Scientist: The target is a glutaredoxin family protein from Vagococcus lutrae, possibly just one domain of it, and the binder is an antibody Fv.

Target: MKIKLYTTDSICPKCKLTKRKLNDMQLNYLEIIATDEDKKLLKEKGFLEFPVIVLNDNWEESWSGYRVDKLNELKE

Starting design: VH: EVKLVESGGDLVKPGGSLKLSCAASGFELKNYYMSWVRQTPDKRLEWVATIKRQSGKTYYPDSVKGRFTISRDNAKNTLYLQMSSLKSEDTAMYYCARHLITARYTIYYWGQGTTVTVSS VL: DIELTQSPSSLTVTAGEKVTMSCKSSQSLYSSDKKINLLTWYQQKPGQPPKLLIYWASSRASGVPDRFTGSGSGRDFTLTISSVQAEDLAVYYCQNALTSSLTFGAGTKLELK

Co-folded model of the target and the binder:
């Protein structure tokens, strides 16, 4: 399973919480510090806050913010 | 675009064997929980097998355990259901199914199905 | 295994009416560690495979119209269609999503006059 985590170079408490949760669950992820182009794409997809999580390059199951309920489902 | 295409459904006699295939496209099978779900002639839905994405661990209801085997070939991106010791109650439309990730026991994508008929 | 009982077995209504159908579970579908109810609803139109409507008891799947509402908790769940359309002719199934033993209700058939 591929986990992409879009973050920002600004202060982002929800990004920190999400990374901590993924690390505690021993799940590998790719952190992408969003470029201006990335931010435009994320806004077009309807995401208004960081972090944005994308699973298996699939925007259908993506979400934004700190979502413990969704993170807990990633563990097999 | 995600597609699931089942094949291999046939008419077989009781005690016979059959192998179903599900060709997947638009995603990699290894990244998702996958299931076979059947619909009997009375329109009831029955789960028959699941394979997990990471561990590849398999699960079956008691009604098919020991007779059915779910497997996958990641290189061919194909899911299989090997059926043996077939009974008349195994007559159904068999669907290949891809689960959601964020709701792991919820099915999001269903194939069109393949029909298995077990009859003398 | 978790048993699901759907009622009624069938409904006949006029387009534009509100429809309510029930799914009752033999065990609670609430997950305390996830803090959600793990019940799923599917729609199956004639000649088609099932289609995901609602997961987590109340979350609509992508592309599902907002006239479909899932509600309930624990053992008792409801699917509501606020204003039935002609294209809603289908059988509606609930499914236990709490355990790896995916069990389905027998379905509620919706027919239009």

How does the antibody sit?

Colleague: Every structure and outcome here is computed, with no experiment to confirm it. Numbering runs sequentially along each chain; antibody residues are marked heavy or light, and the rest are the target's.

Heavy CDR-H1 lies against target Met1, Asn56 and Glu76, and CDR-H2 gathers around Glu76. CDR-H3 runs from the acidic loop residues Glu60 and Glu61, past Met1 and Leu55, to the helix carrying Glu73. Light Lys34 and light Trp56 also meet that helix.

Scientist: With arginine in place of heavy Tyr32, is the antibody predicted to bind more tightly than the starting design?

Colleague: No, far less tightly. The tyrosine, in CDR-H1, rests against target Asn56, while the arginine variant has no reliable pose. Something about tyrosine may suit this spot, but there are no new contacts to say what.

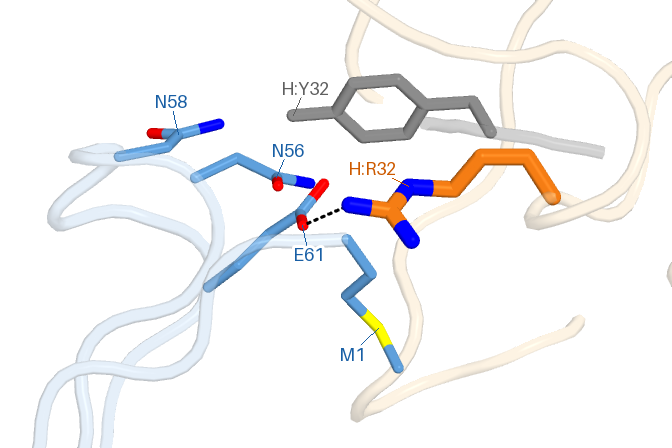
Arginine in place of heavy Tyr32, near target Met1, Asn56, Asn58 and Glu61, with the old side chain gray, the new one orange and target residues blue. Only one of the repeated predictions is pictured each time, with dashes for its possible hydrogen bonds; the text counts only contacts that most of the models share.

Scientist: Is histidine in place of heavy Leu100 worse for predicted binding than the running best?

Colleague: No, they're comparable. Both CDR-H3 side chains lie against target Glu61, and histidine adds a hydrogen bond to it. Heavy Arg98 gains a salt bridge there too, but heavy Thr102 loses its hydrogen bonds to that glutamate. Gains and losses seem to cancel, and leucine stays.

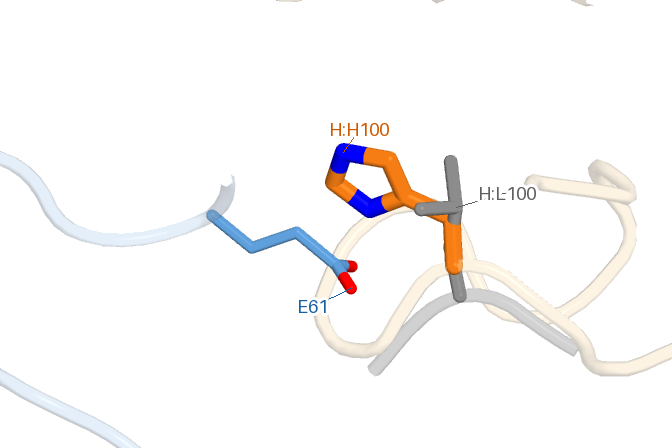
Histidine in place of heavy Leu100, beside target Glu61.

Scientist: How would tryptophan in place of heavy Tyr33 affect engagement with the target?

Colleague: It greatly weakens predicted engagement. Tyrosine sits against target Glu76, which tryptophan only grazes. Heavy Thr102 and heavy Arg104 also lose contacts, so the larger ring may unsettle neighboring CDR-H3.

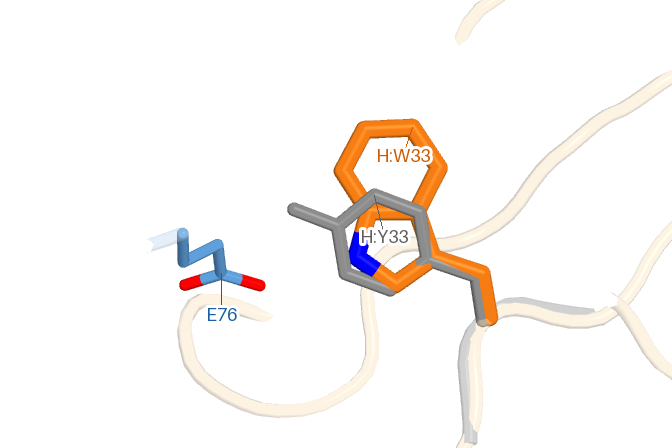
Tryptophan in place of heavy Tyr33, beside target Glu76.

Scientist: Does isoleucine in place of heavy Arg98 give tighter binding?

Colleague: No, looser in the prediction. This CDR-H3 arginine only brushes target Asn58 and Glu60, but isoleucine makes no lasting contact, and heavy Tyr109 loses its hydrogen bond to Glu60. A positive charge near that acidic loop may help even without close contact.

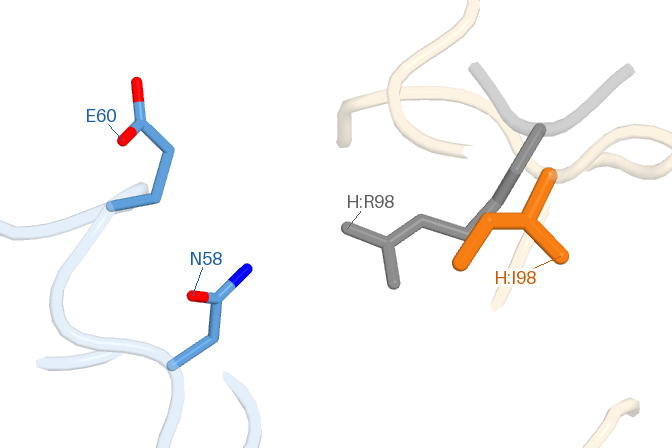
Isoleucine in place of heavy Arg98, near target Asn58 and Glu60.

Scientist: Is the variant with asparagine in place of heavy Gln54 a worse binder?

Colleague: No, they're predicted to be comparable. Each CDR-H2 residue lies against target Glu76 and hydrogen-bonds to it through the backbone. A shorter amide apparently serves as well, and the running best keeps glutamine.

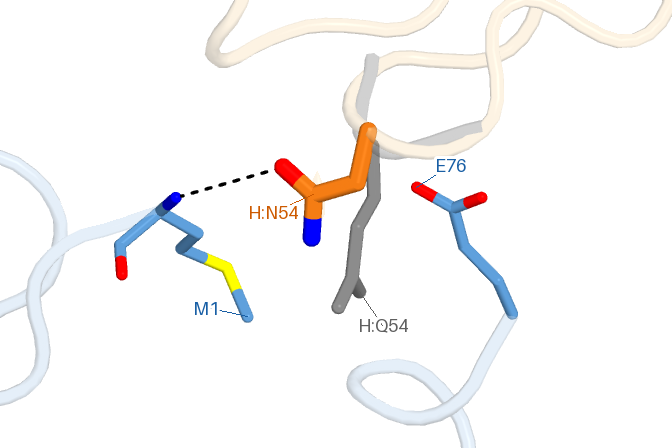
Asparagine in place of heavy Gln54, near target Met1 and Glu76.

Scientist: What does valine in place of heavy Tyr108 do to engagement?

Colleague: It weakens it in the model. The CDR-H3 tyrosine leans on target Glu60; valine has no consistent contact, and heavy Thr102 loses a hydrogen bond to Glu61. A short, nonpolar side chain probably offers these glutamates little.

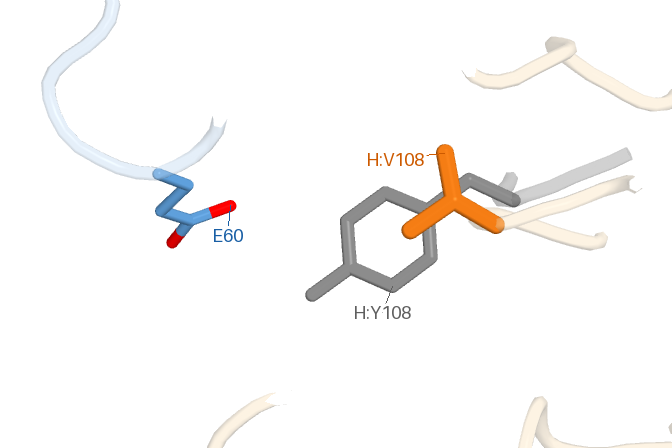
Valine in place of heavy Tyr108, near target Glu60.

Scientist: Does arginine in place of heavy Ile101 tighten binding?

Colleague: No, predicted binding is far looser. This CDR-H3 isoleucine nestles against target Met1, Leu55 and Glu61, with its backbone bonded to Glu61. With arginine, no dependable pose emerges. A long, charged side chain likely fits this partly hydrophobic spot poorly, despite the nearby acid.

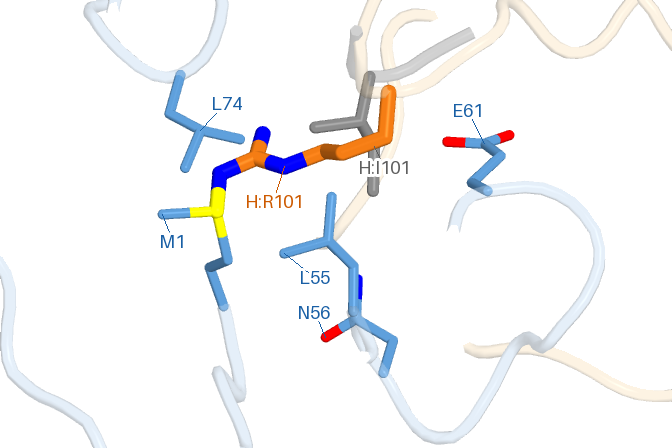
Arginine in place of heavy Ile101, among target Met1, Leu55, Asn56, Glu61 and Leu74.

Scientist: Is leucine in place of light Trp56 worse for binding?

Colleague: No, it's predicted to be better, and it becomes the running best. The CDR-L2 tryptophan presses on target Asp69 and Lys70, whereas leucine just skims Asp69. Reduced contact doesn't itself explain the gain, though a bulky ring may be awkward against this charged stretch of helix.

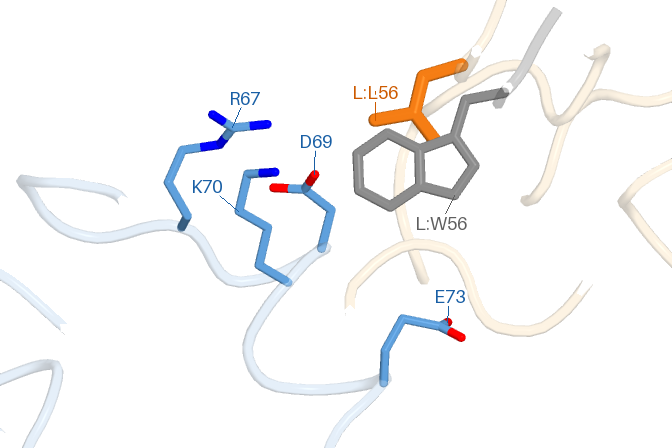
Leucine in place of light Trp56, near target Arg67, Asp69, Lys70 and Glu73.

Scientist: With light Leu56 carried forward, how does asparagine in place of heavy Arg104 alter engagement?

Colleague: It sharply weakens modelled engagement. This CDR-H3 arginine forms a salt bridge with target Glu73 and hydrogen-bonds to the backbone of Asn72, Glu73 and Lys75. The asparagine variant has no trustworthy pose. Arginine suits the end of a helix, where backbone carbonyls are exposed, and asparagine presumably lacks the reach and charge to substitute.

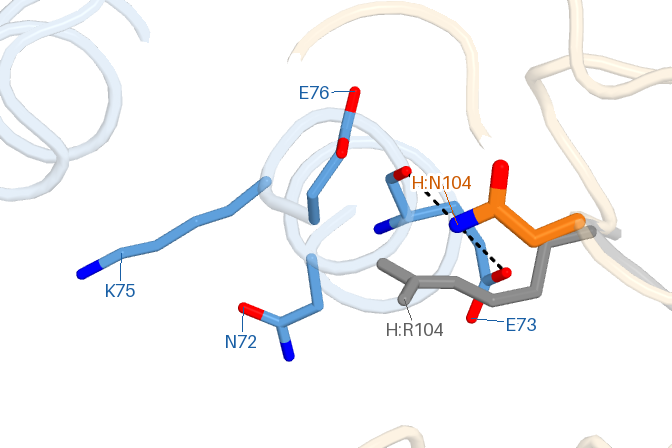
Asparagine in place of heavy Arg104, near target Asn72, Glu73, Lys75 and Glu76.

Scientist: Does proline in place of heavy Tyr33 bind more tightly than the running best?

Colleague: No, less tightly by prediction. The contact with target Glu76 disappears, and heavy Arg104 loses part of its hold on Glu73. Tryptophan also disturbs both, which suggests tyrosine's particular shape helps seat this region.

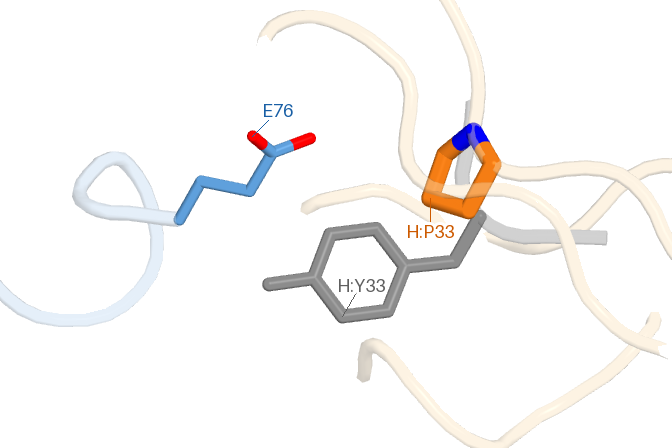
Proline in place of heavy Tyr33, near target Glu76.

Scientist: Is the variant with valine in place of heavy Arg53 worse at binding?

Colleague: Yes, far worse in the prediction. In the running best, this CDR-H2 arginine lies against target Met1 and Glu76 and hydrogen-bonds to the backbone of Glu73 and Leu74. Valine yields no convincing pose. Its side chain can't donate hydrogen bonds, so an anchor at the helix end is probably lost.

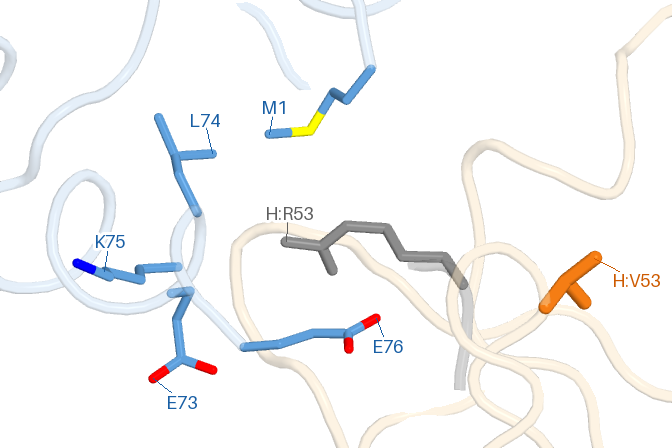
Valine in place of heavy Arg53, laid onto the earlier design's pose, with target Met1, Glu73, Leu74, Lys75 and Glu76.

Scientist: How would phenylalanine in place of heavy Tyr32 affect engagement?

Colleague: It greatly weakens predicted engagement. Tyrosine now makes only glancing contact with target Asn56, Asn58 and Glu61, and phenylalanine does much the same with Asn56 and Glu61. The contacts don't account for so large a drop. The missing hydroxyl may matter beside this polar loop.

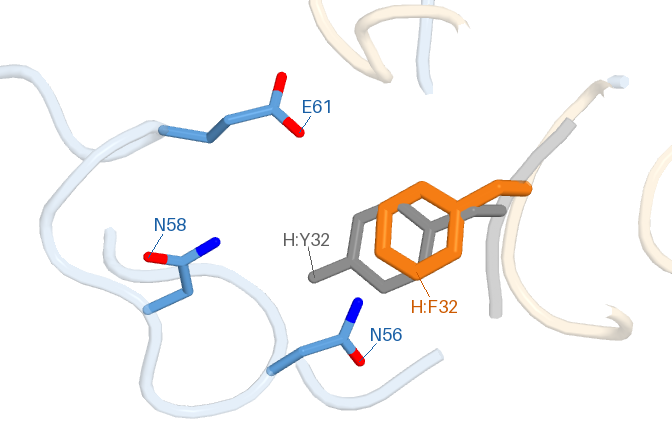
Phenylalanine in place of heavy Tyr32, near target Asn56, Asn58 and Glu61.

Scientist: Does phenylalanine in place of heavy Ile101 make binding tighter?

Colleague: No, much looser in the model. The ring keeps contact with target Met1 and Leu55 and reaches Leu74, but no longer rests on Glu61. The backbone hydrogen bond survives, and heavy Arg98 even gains a salt bridge to Glu61. Taken with the arginine step here, this suggests the spot needs a compact shape as well as hydrophobicity.

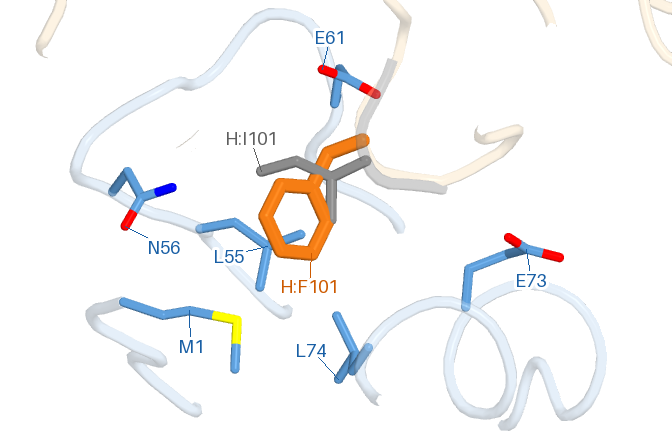
Phenylalanine in place of heavy Ile101, among target Met1, Leu55, Asn56, Glu61, Glu73 and Leu74.

Scientist: Is isoleucine in place of heavy Gln54 worse for binding?

Colleague: Yes, it's predicted to be far worse. It keeps the same packing and backbone hydrogen bond with target Glu76, so contacts offer no explanation. Since asparagine is tolerated, the position may need polarity, or may dislike branching close to the backbone.

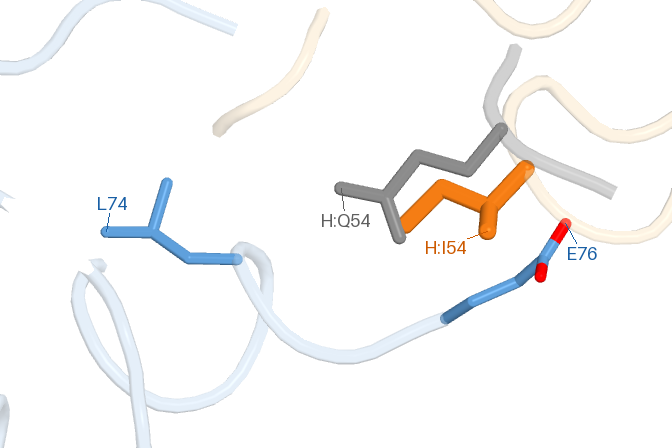
Isoleucine in place of heavy Gln54, near target Leu74 and Glu76.

Scientist: What does lysine in place of heavy Tyr108 do to engagement?

Colleague: It strengthens predicted engagement, and this change is carried forward. Tyrosine lies against target Glu60, while lysine hardly touches it. Valine also gives up that packing yet fares worse, so the gain may come from longer-range attraction between lysine and the acidic loop.

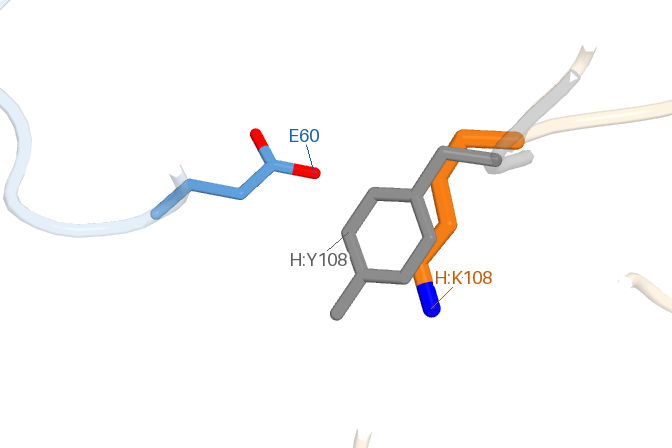
Lysine in place of heavy Tyr108, near target Glu60.

Scientist: Which design is best overall?

Colleague: The one with leucine in place of light Trp56 and lysine in place of heavy Tyr108. It is predicted to bind far better than the starting design, with a confidently modelled interface in which heavy Arg98 forms a salt bridge with target Glu60.

Final design: VH: EVKLVESGGDLVKPGGSLKLSCAASGFELKNYYMSWVRQTPDKRLEWVATIKRQSGKTYYPDSVKGRFTISRDNAKNTLYLQMSSLKSEDTAMYYCARHLITARYTIKYWGQGTTVTVSS VL: DIELTQSPSSLTVTAGEKVTMSCKSSQSLYSSDKKINLLTWYQQKPGQPPKLLIYLASSRASGVPDRFTGSGSGRDFTLTISSVQAEDLAVYYCQNALTSSLTFGAGTKLELK

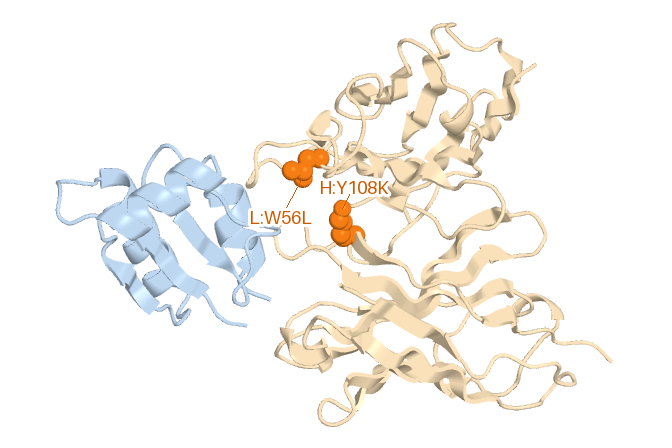
The whole final complex, with the target pale blue, the binder pale orange and the side chains that differ from the start as orange spheres.

Scientist: So what does this target want from a binder?

Colleague: The predictions favor arginines at heavy 53 and 104, bonding to the target backbone around the helix end at Glu73, and a compact hydrophobic isoleucine at heavy 101 against Met1 and Leu55. Near target Glu60 they favor positive charge, with arginine at heavy 98 and lysine at heavy 108. They prefer tyrosine at heavy 32 and 33, an amide at heavy 54 beside target Glu76, and leucine over tryptophan at light 56. Heavy 100 accepts leucine or histidine.

They argue against shortening the anchoring arginines, enlarging heavy 101, and putting short nonpolar side chains at heavy 54, 98 or 108. They also discourage judging a change by contact alone: both retained side chains touch the target less than those they replace.